# Side-chain substitutions in a minibinder against oxidized purine nucleoside triphosphate hydrolase

The starting design is an 88-residue minibinder that rests its third and fourth helices against the target, oxidized purine nucleoside triphosphate hydrolase. All structures and binding changes described here are computed predictions, and none has been checked by experiment.

Target sequence: MRSVKATLLYIIKDGRVLLVYKKRGHGEGKWNGIGGKIADGENPLECVIREAREEVGIEVGDIRLHGIIYFYNVYGKDWEVCVFRTSSYEGDISESEEVFPKWFEFSEIPYNDMWEDDKEWLPHLIRGDYFIGNYYFEGDKLVKSELNLVSEEDLLKEYQIFVSDDDE

Starting binder sequence: MKISEKLSSMSISEKLEVIAEILKSKKSPSIEELEEILEILEEAYDALKEAKEKNDDKEFYSSAISSAAQLILMAQTKLAKKKKKEKQ

Here is the predicted structure of the unmutated complex.
């Protein structure tokens, strides 16, 4: 049984992080990073660039991998998510049909209006740490969590597995 | 001519610059070329980490290590996509 593969991107600049309010679909009513499902024939870097363009109208560059998170049983679905960070973009951040974007000071991140796991790993992303997470849900309620801080080298090894589709 | 032969006389910094241009270009390298690039990048990454431990200029080496890691990410991503296309 295959999980859904997706990306998340956080733009961090001038002591702030850009979040998007999801207007509909998965995660409706919550703040999250820019992101979505990786399309057929798309790689994670292409997905990140496409989602930024579609959701908030910008061209992103200098995209850095900071995490890989495995989610279990989020409304009966499993997810595998590459978590990226950048401070480099061109264009004017704009609202779309899918999302409303807003800059948050780090101390003002609305964790109570986000998925319950975000408060555990998002501070590490902001600090520039590297991590691999496993988060177990029942519906939208977090019931078990494991977060491992790892080296950049170990994260790149995990990423190679993520993109290969090989079962071993 | 192999990429490793084209780059053999270059410093680590020069290799990273040339590889960055190759990976950012619209012409996609072959599977063999991407495998060569990854080997070069991993060797450079390891060498830069060792150099950082032995040198006082920690910011220079940290920046170079970060650049190499980003190139590894790009090369891994392209290689995996190219291997999937060959299976279709």

Helix 4 supplies most of the interface. Near its middle, the binder's Leu73 lies against the target's Leu65, Leu156 and Tyr159, with Gln76, Thr77 and Ala80 continuing along the same face. Earlier in the helix, Ser66 and Ala69 meet the target's Arg64 and Glu152, respectively, and toward its end Lys81, Lys84 and Lys87 make polar contacts. From helix 3, Tyr45, Asp46 and Lys49 face an acidic patch formed by the target's Glu152 and Glu153.

Each variant makes one substitution in the binder and is compared with the baseline, meaning the best design so far.

1. Leucine in place of Thr77 is expected to reduce affinity sharply. Threonine touches the target's Asn43 and Leu45 and forms a hydrogen bond with its Tyr159. With leucine, the binder has no reliable modelled placement, so new contacts cannot be read. A likely cause is that leucine adds bulk while removing the polar group that pairs with the tyrosine.

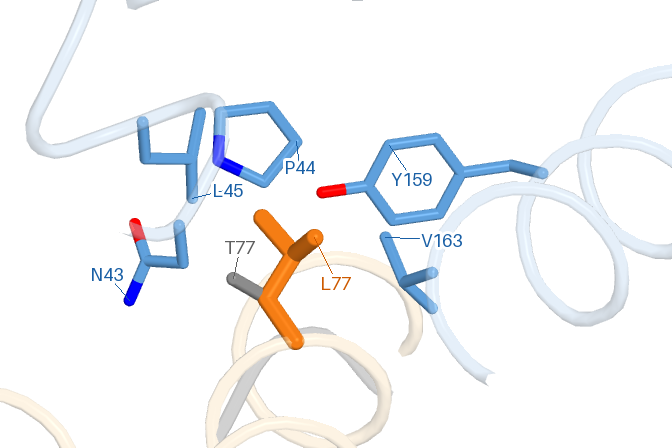
Leucine (orange) in place of Thr77 (gray), overlaid on the baseline pose, with the target's Asn43, Leu45 and Tyr159 in blue. Dashes in these pictures mark polar contacts in a single prediction; the discussion ignores those that don't recur across predictions.

2. Glutamate in place of Lys49 is predicted to be very damaging. The lysine forms a salt bridge with the target's Glu153, whereas glutamate finds no lasting partner. The binder's Gln70 gains a contact with the target's Asp62, but this apparently cannot offset losing the bridge and bringing negative charge toward an acidic patch.

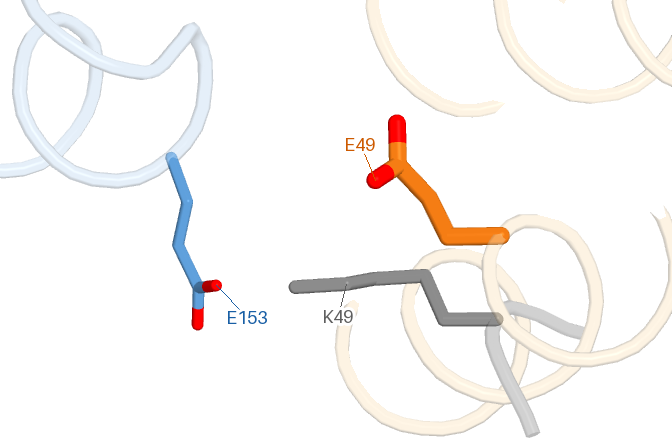
Glutamate in place of Lys49, shown with the target's Glu153.

3. Valine in place of Tyr45 is predicted to be tolerated, with no clear gain. Tyrosine hydrogen-bonds to the target's Glu152 and leans on Glu153, and the shorter valine keeps neither contact. These interactions seem to add little, perhaps because water serves the glutamates about as well. Tyr45 stays.

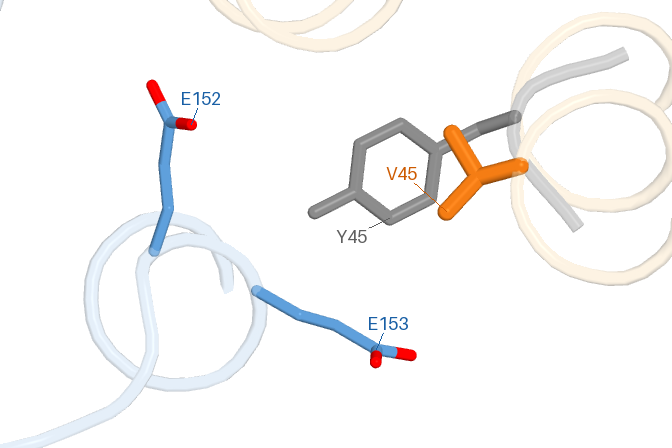
Valine in place of Tyr45, shown with the target's Glu152 and Glu153.

4. Glutamate in place of Gln70, on helix 4, is expected to reduce affinity greatly. Glutamine only grazes the target's Asp62, Ile63 and Arg64. Glutamate hydrogen-bonds to the backbone of Asp62 and Ile63, but puts its charge near that of Asp62, and the binder shifts. Its Tyr45 and Ser66 gain contacts in this region, while Lys49, Ala69 and Gln76 lose their respective links to the target's Glu153, Glu152 and Leu156 backbone. Repulsion and displacement probably outweigh the new bonds.

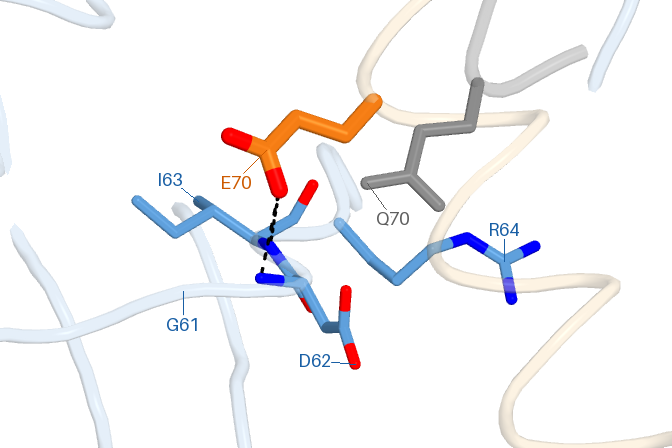
Glutamate in place of Gln70, shown with the target's Asp62, Ile63 and Arg64.

5. Asparagine in place of Gln70 leaves predicted affinity about the same. The shorter amide settles against the target's Arg64. Being neutral, it presumably avoids the repulsion that glutamate meets, yet offers little beyond glutamine. The starting design remains the baseline.

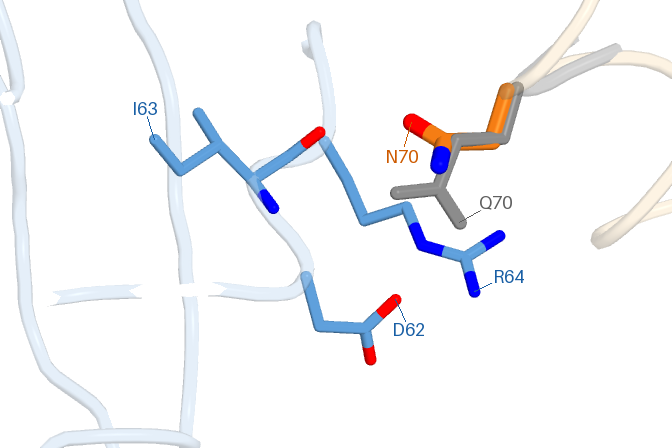
Asparagine in place of Gln70, shown with the target's Asp62, Ile63 and Arg64.

6. Isoleucine in place of Lys81 is predicted to be damaging. Lysine lies along the target's Glu46 and forms a salt bridge with it, while isoleucine touches the target's Asn43 instead. Exchanging a charge pair for a nonpolar group beside a polar loop residue appears to be a poor trade.

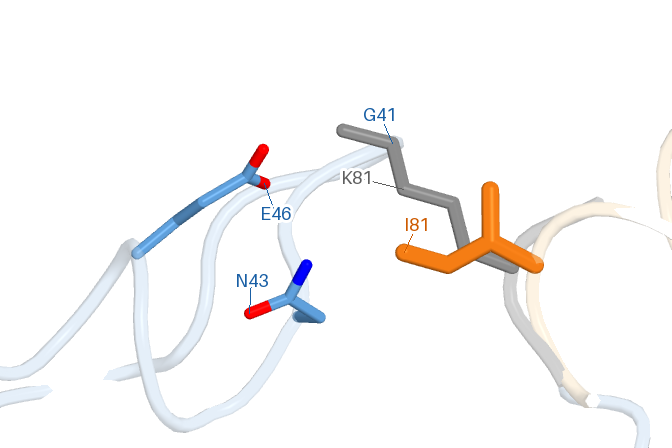
Isoleucine in place of Lys81, shown with the target's Gly41, Asn43 and Glu46.

7. Glutamate in place of Lys87 is predicted to be tolerated, and the baseline is unchanged. The salt bridge to the target's Asp166 disappears, with nothing persistent replacing it. Both partners sit near chain ends, where mobility may make a charge pair worth less than the one at Lys49.

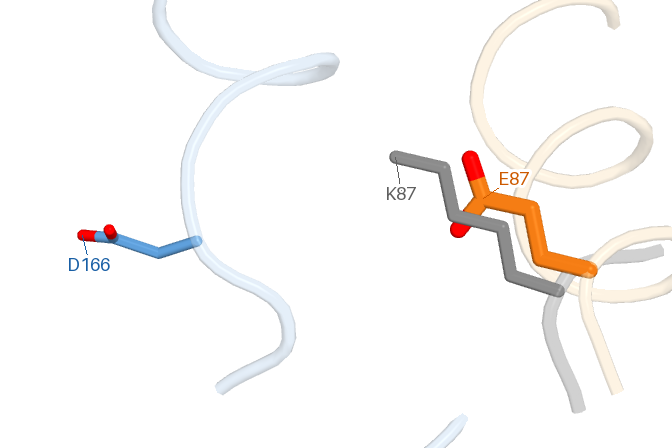
Glutamate in place of Lys87, shown with the target's Asp166.

8. Threonine in place of Ala80 is expected to reduce affinity severely. Alanine's methyl group rests on the target's Val163, and the variant cannot be positioned with any certainty. There may be too little room for a branched side chain, and threonine also suits a helix less well.

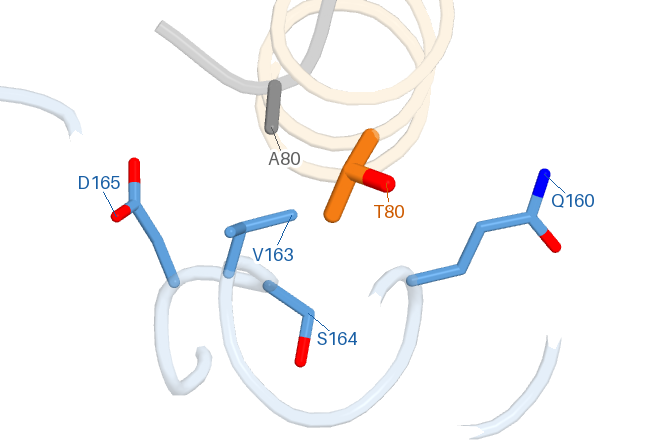
Threonine in place of Ala80, shown with the target's Gln160, Val163 and Ser164.

9. Histidine in place of Leu73 is predicted to be highly damaging. Leucine occupies the hydrophobic surface formed by the target's Leu65, Leu156 and Tyr159. The variant yields no trustworthy bound arrangement, plausibly because a polar, flat ring is costly to bury there and fits differently.

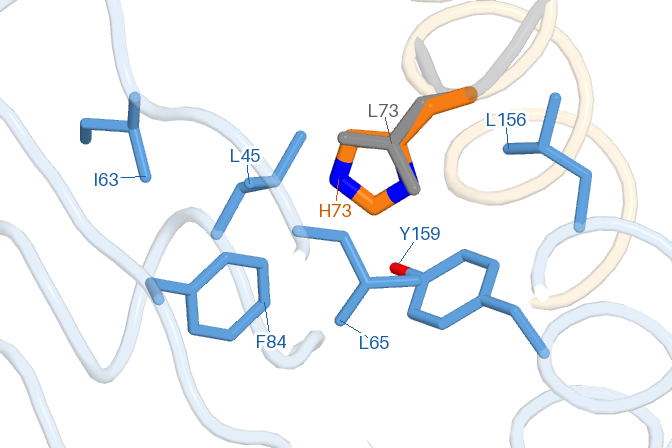
Histidine in place of Leu73, overlaid on the baseline pose, with the target's Leu45, Leu65, Leu156 and Tyr159.

10. Phenylalanine in place of Gln76 is expected to enhance affinity. Glutamine contacts the target's Tyr159 and Gln160, hydrogen-bonding to Gln160 and the Leu156 backbone. Phenylalanine gives up those bonds and lies against Leu156, Tyr159 and Gln160. Covering this stretch of target helix with a nonpolar group seems to be worth more. Phe76 joins the baseline.

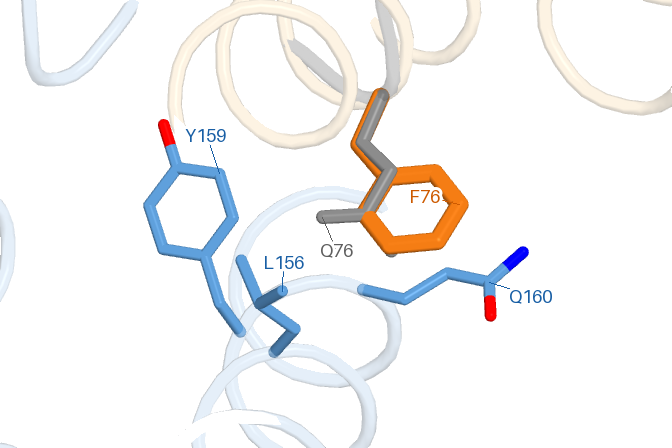
Phenylalanine in place of Gln76, shown with the target's Leu156, Tyr159 and Gln160.

11. Threonine in place of Ser66 is expected to reduce affinity. Serine hydrogen-bonds to the target's Arg64 through both backbone and side chain, but threonine keeps only the backbone bond. Its extra methyl group may stop the hydroxyl from turning toward the arginine. Ser66 is retained.

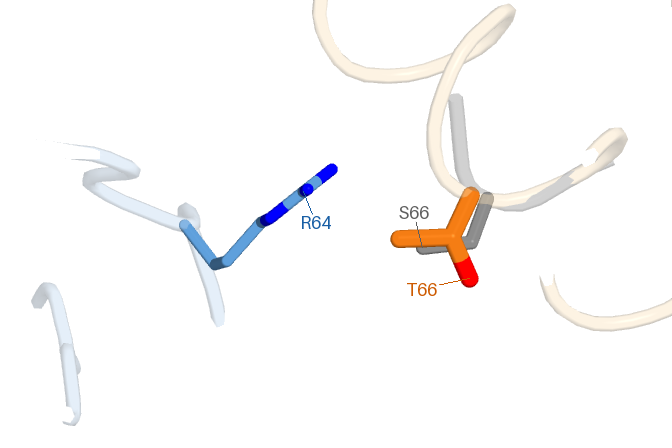
Threonine in place of Ser66, shown with the target's Arg64.

12. Methionine in place of Phe76 is predicted to be roughly neutral. It covers the same target residues, Leu156, Tyr159 and Gln160, suggesting that the position rewards a sizeable nonpolar side chain, aromatic or otherwise. The baseline keeps phenylalanine.

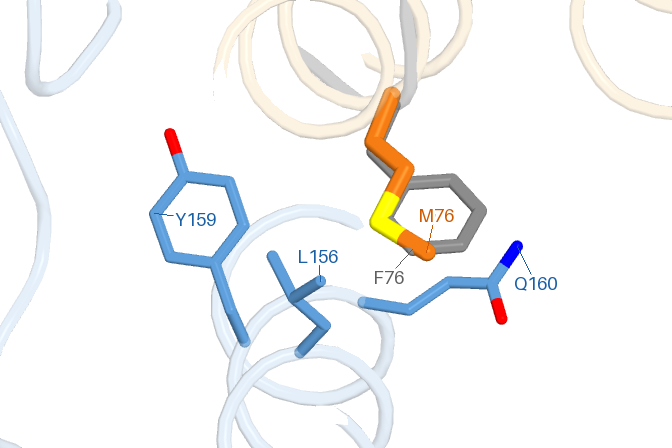
Methionine in place of Phe76, shown with the target's Leu156, Tyr159 and Gln160.

13. Asparagine in place of Thr77 is predicted to be advantageous. It preserves the contact with the target's Asn43 and the hydrogen bond to Tyr159, and now presses against Tyr159 instead of Leu45. Elsewhere, the binder's Ala69 and Gln70 lose contact with the target's Glu152 and Arg64, and Lys81 loses its salt bridge. A better polar fit at position 77, which leucine could not provide, may outweigh these losses. Asn77 is carried forward with Phe76.

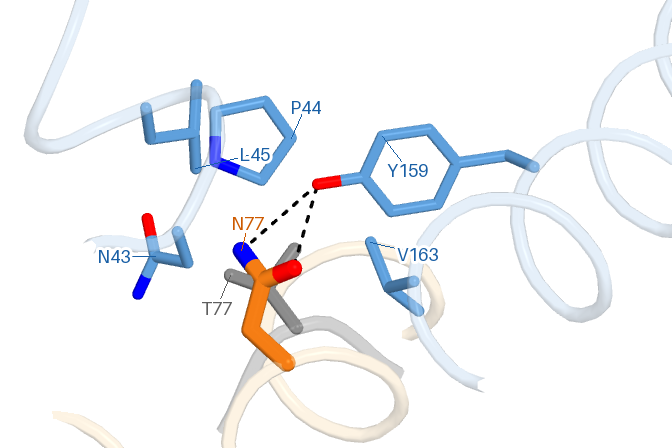
Asparagine in place of Thr77, shown with the target's Asn43, Leu45 and Tyr159.

14. Leucine in place of Gln70 is expected to enhance affinity. In the current baseline, glutamine hydrogen-bonds to the backbone of the target's Ile63. Leucine instead reaches the target's Leu45, probably extending the hydrophobic contact around the binder's Leu73 in a way that glutamate and asparagine cannot. Leu70 enters the baseline.

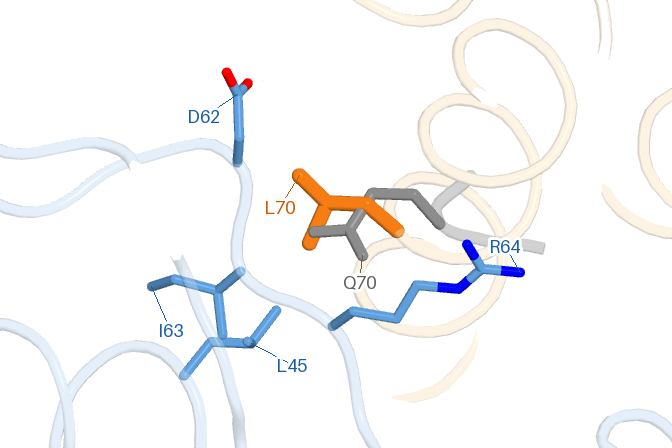
Leucine in place of Gln70, shown with the target's Leu45, Asp62, Ile63 and Arg64.

15. Glutamine in place of Lys84 is predicted to be strongly damaging. Lysine donates a hydrogen bond to the backbone of the target's Val163, whereas glutamine merely brushes the target's Asp166. Both reach and positive charge may matter beside this acidic tail, and Lys84 stays.

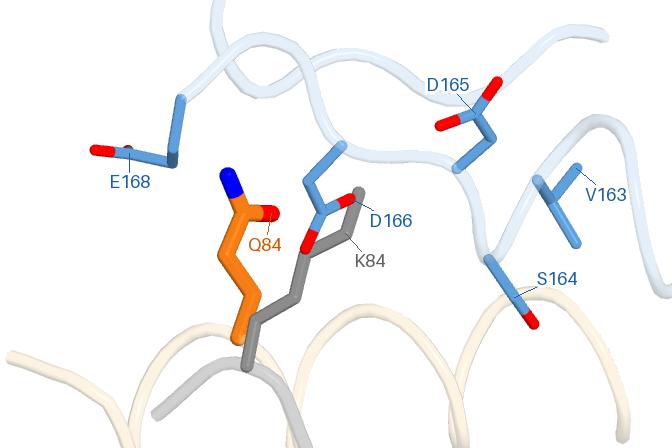
Glutamine in place of Lys84, shown with the target's Val163, Asp165, Asp166 and Glu168.

16. Phenylalanine in place of Ala80 is expected to reduce affinity substantially. The ring keeps alanine's contact with the target's Val163 and adds Ser164. However, the binder's Leu73 and Phe76 part from the target's Leu45 and Leu156, respectively, and Lys84 loses its bond to the Val163 backbone. Together with the threonine result, this suggests that extra bulk here keeps helix 4 from seating closely. Ala80 is kept.

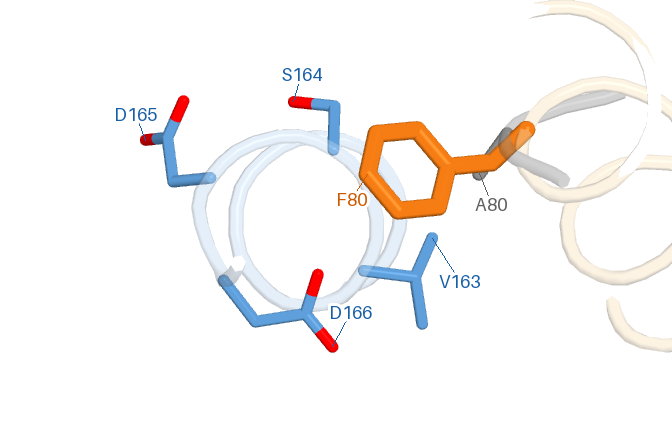
Phenylalanine in place of Ala80, shown with the target's Val163, Ser164, Asp165 and Asp166.

The best design overall carries leucine in place of Gln70, phenylalanine in place of Gln76 and asparagine in place of Thr77. It is predicted to bind far better than the starting design, and its interface is modelled with confidence.

Final binder sequence: MKISEKLSSMSISEKLEVIAEILKSKKSPSIEELEEILEILEEAYDALKEAKEKNDDKEFYSSAISSAALLILMAFNKLAKKKKKEKQ

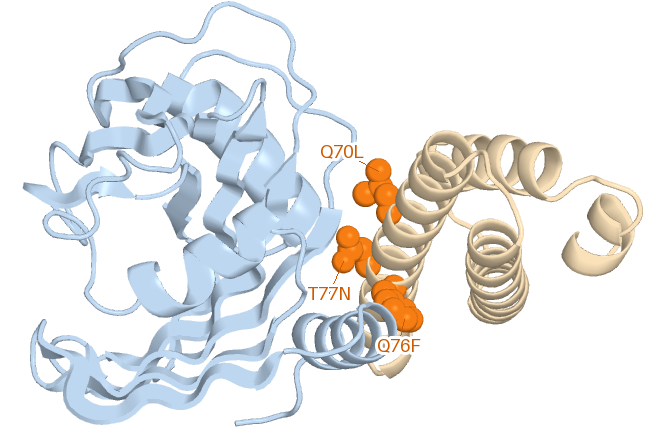
The final complex, with the target in pale blue, the binder in pale orange and the side chains that differ from the start as orange spheres.

Against this target, the predictions favor a helix with a nonpolar center. The binder's Leu70 and Leu73 cover the target's Leu45, with Leu73 also meeting Leu65, Leu156 and Tyr159, while phenylalanine or methionine at position 76 lies along the target helix from Leu156 to Gln160. Beside this patch, they favor a compact hydrogen-bonding residue at 77, preferably asparagine, which in the final model bonds to the target's Asn43 and Tyr159, and a residue as small as alanine at 80.

Around the edges, the predictions favor serine at 66 for the target's Arg64, lysine at 49 for its Glu153 and lysine at 84 for its Val163 backbone. Lysine is also preferred to isoleucine at 81, at least in the starting design, while positions 45 and 87 appear more forgiving. The choices to avoid, on these predictions, are negative charge at 49 or 70, a polar ring at 73, leucine at 77, added bulk at 80, and substitutions at 66 or 84 that give up their side-chain hydrogen bonds.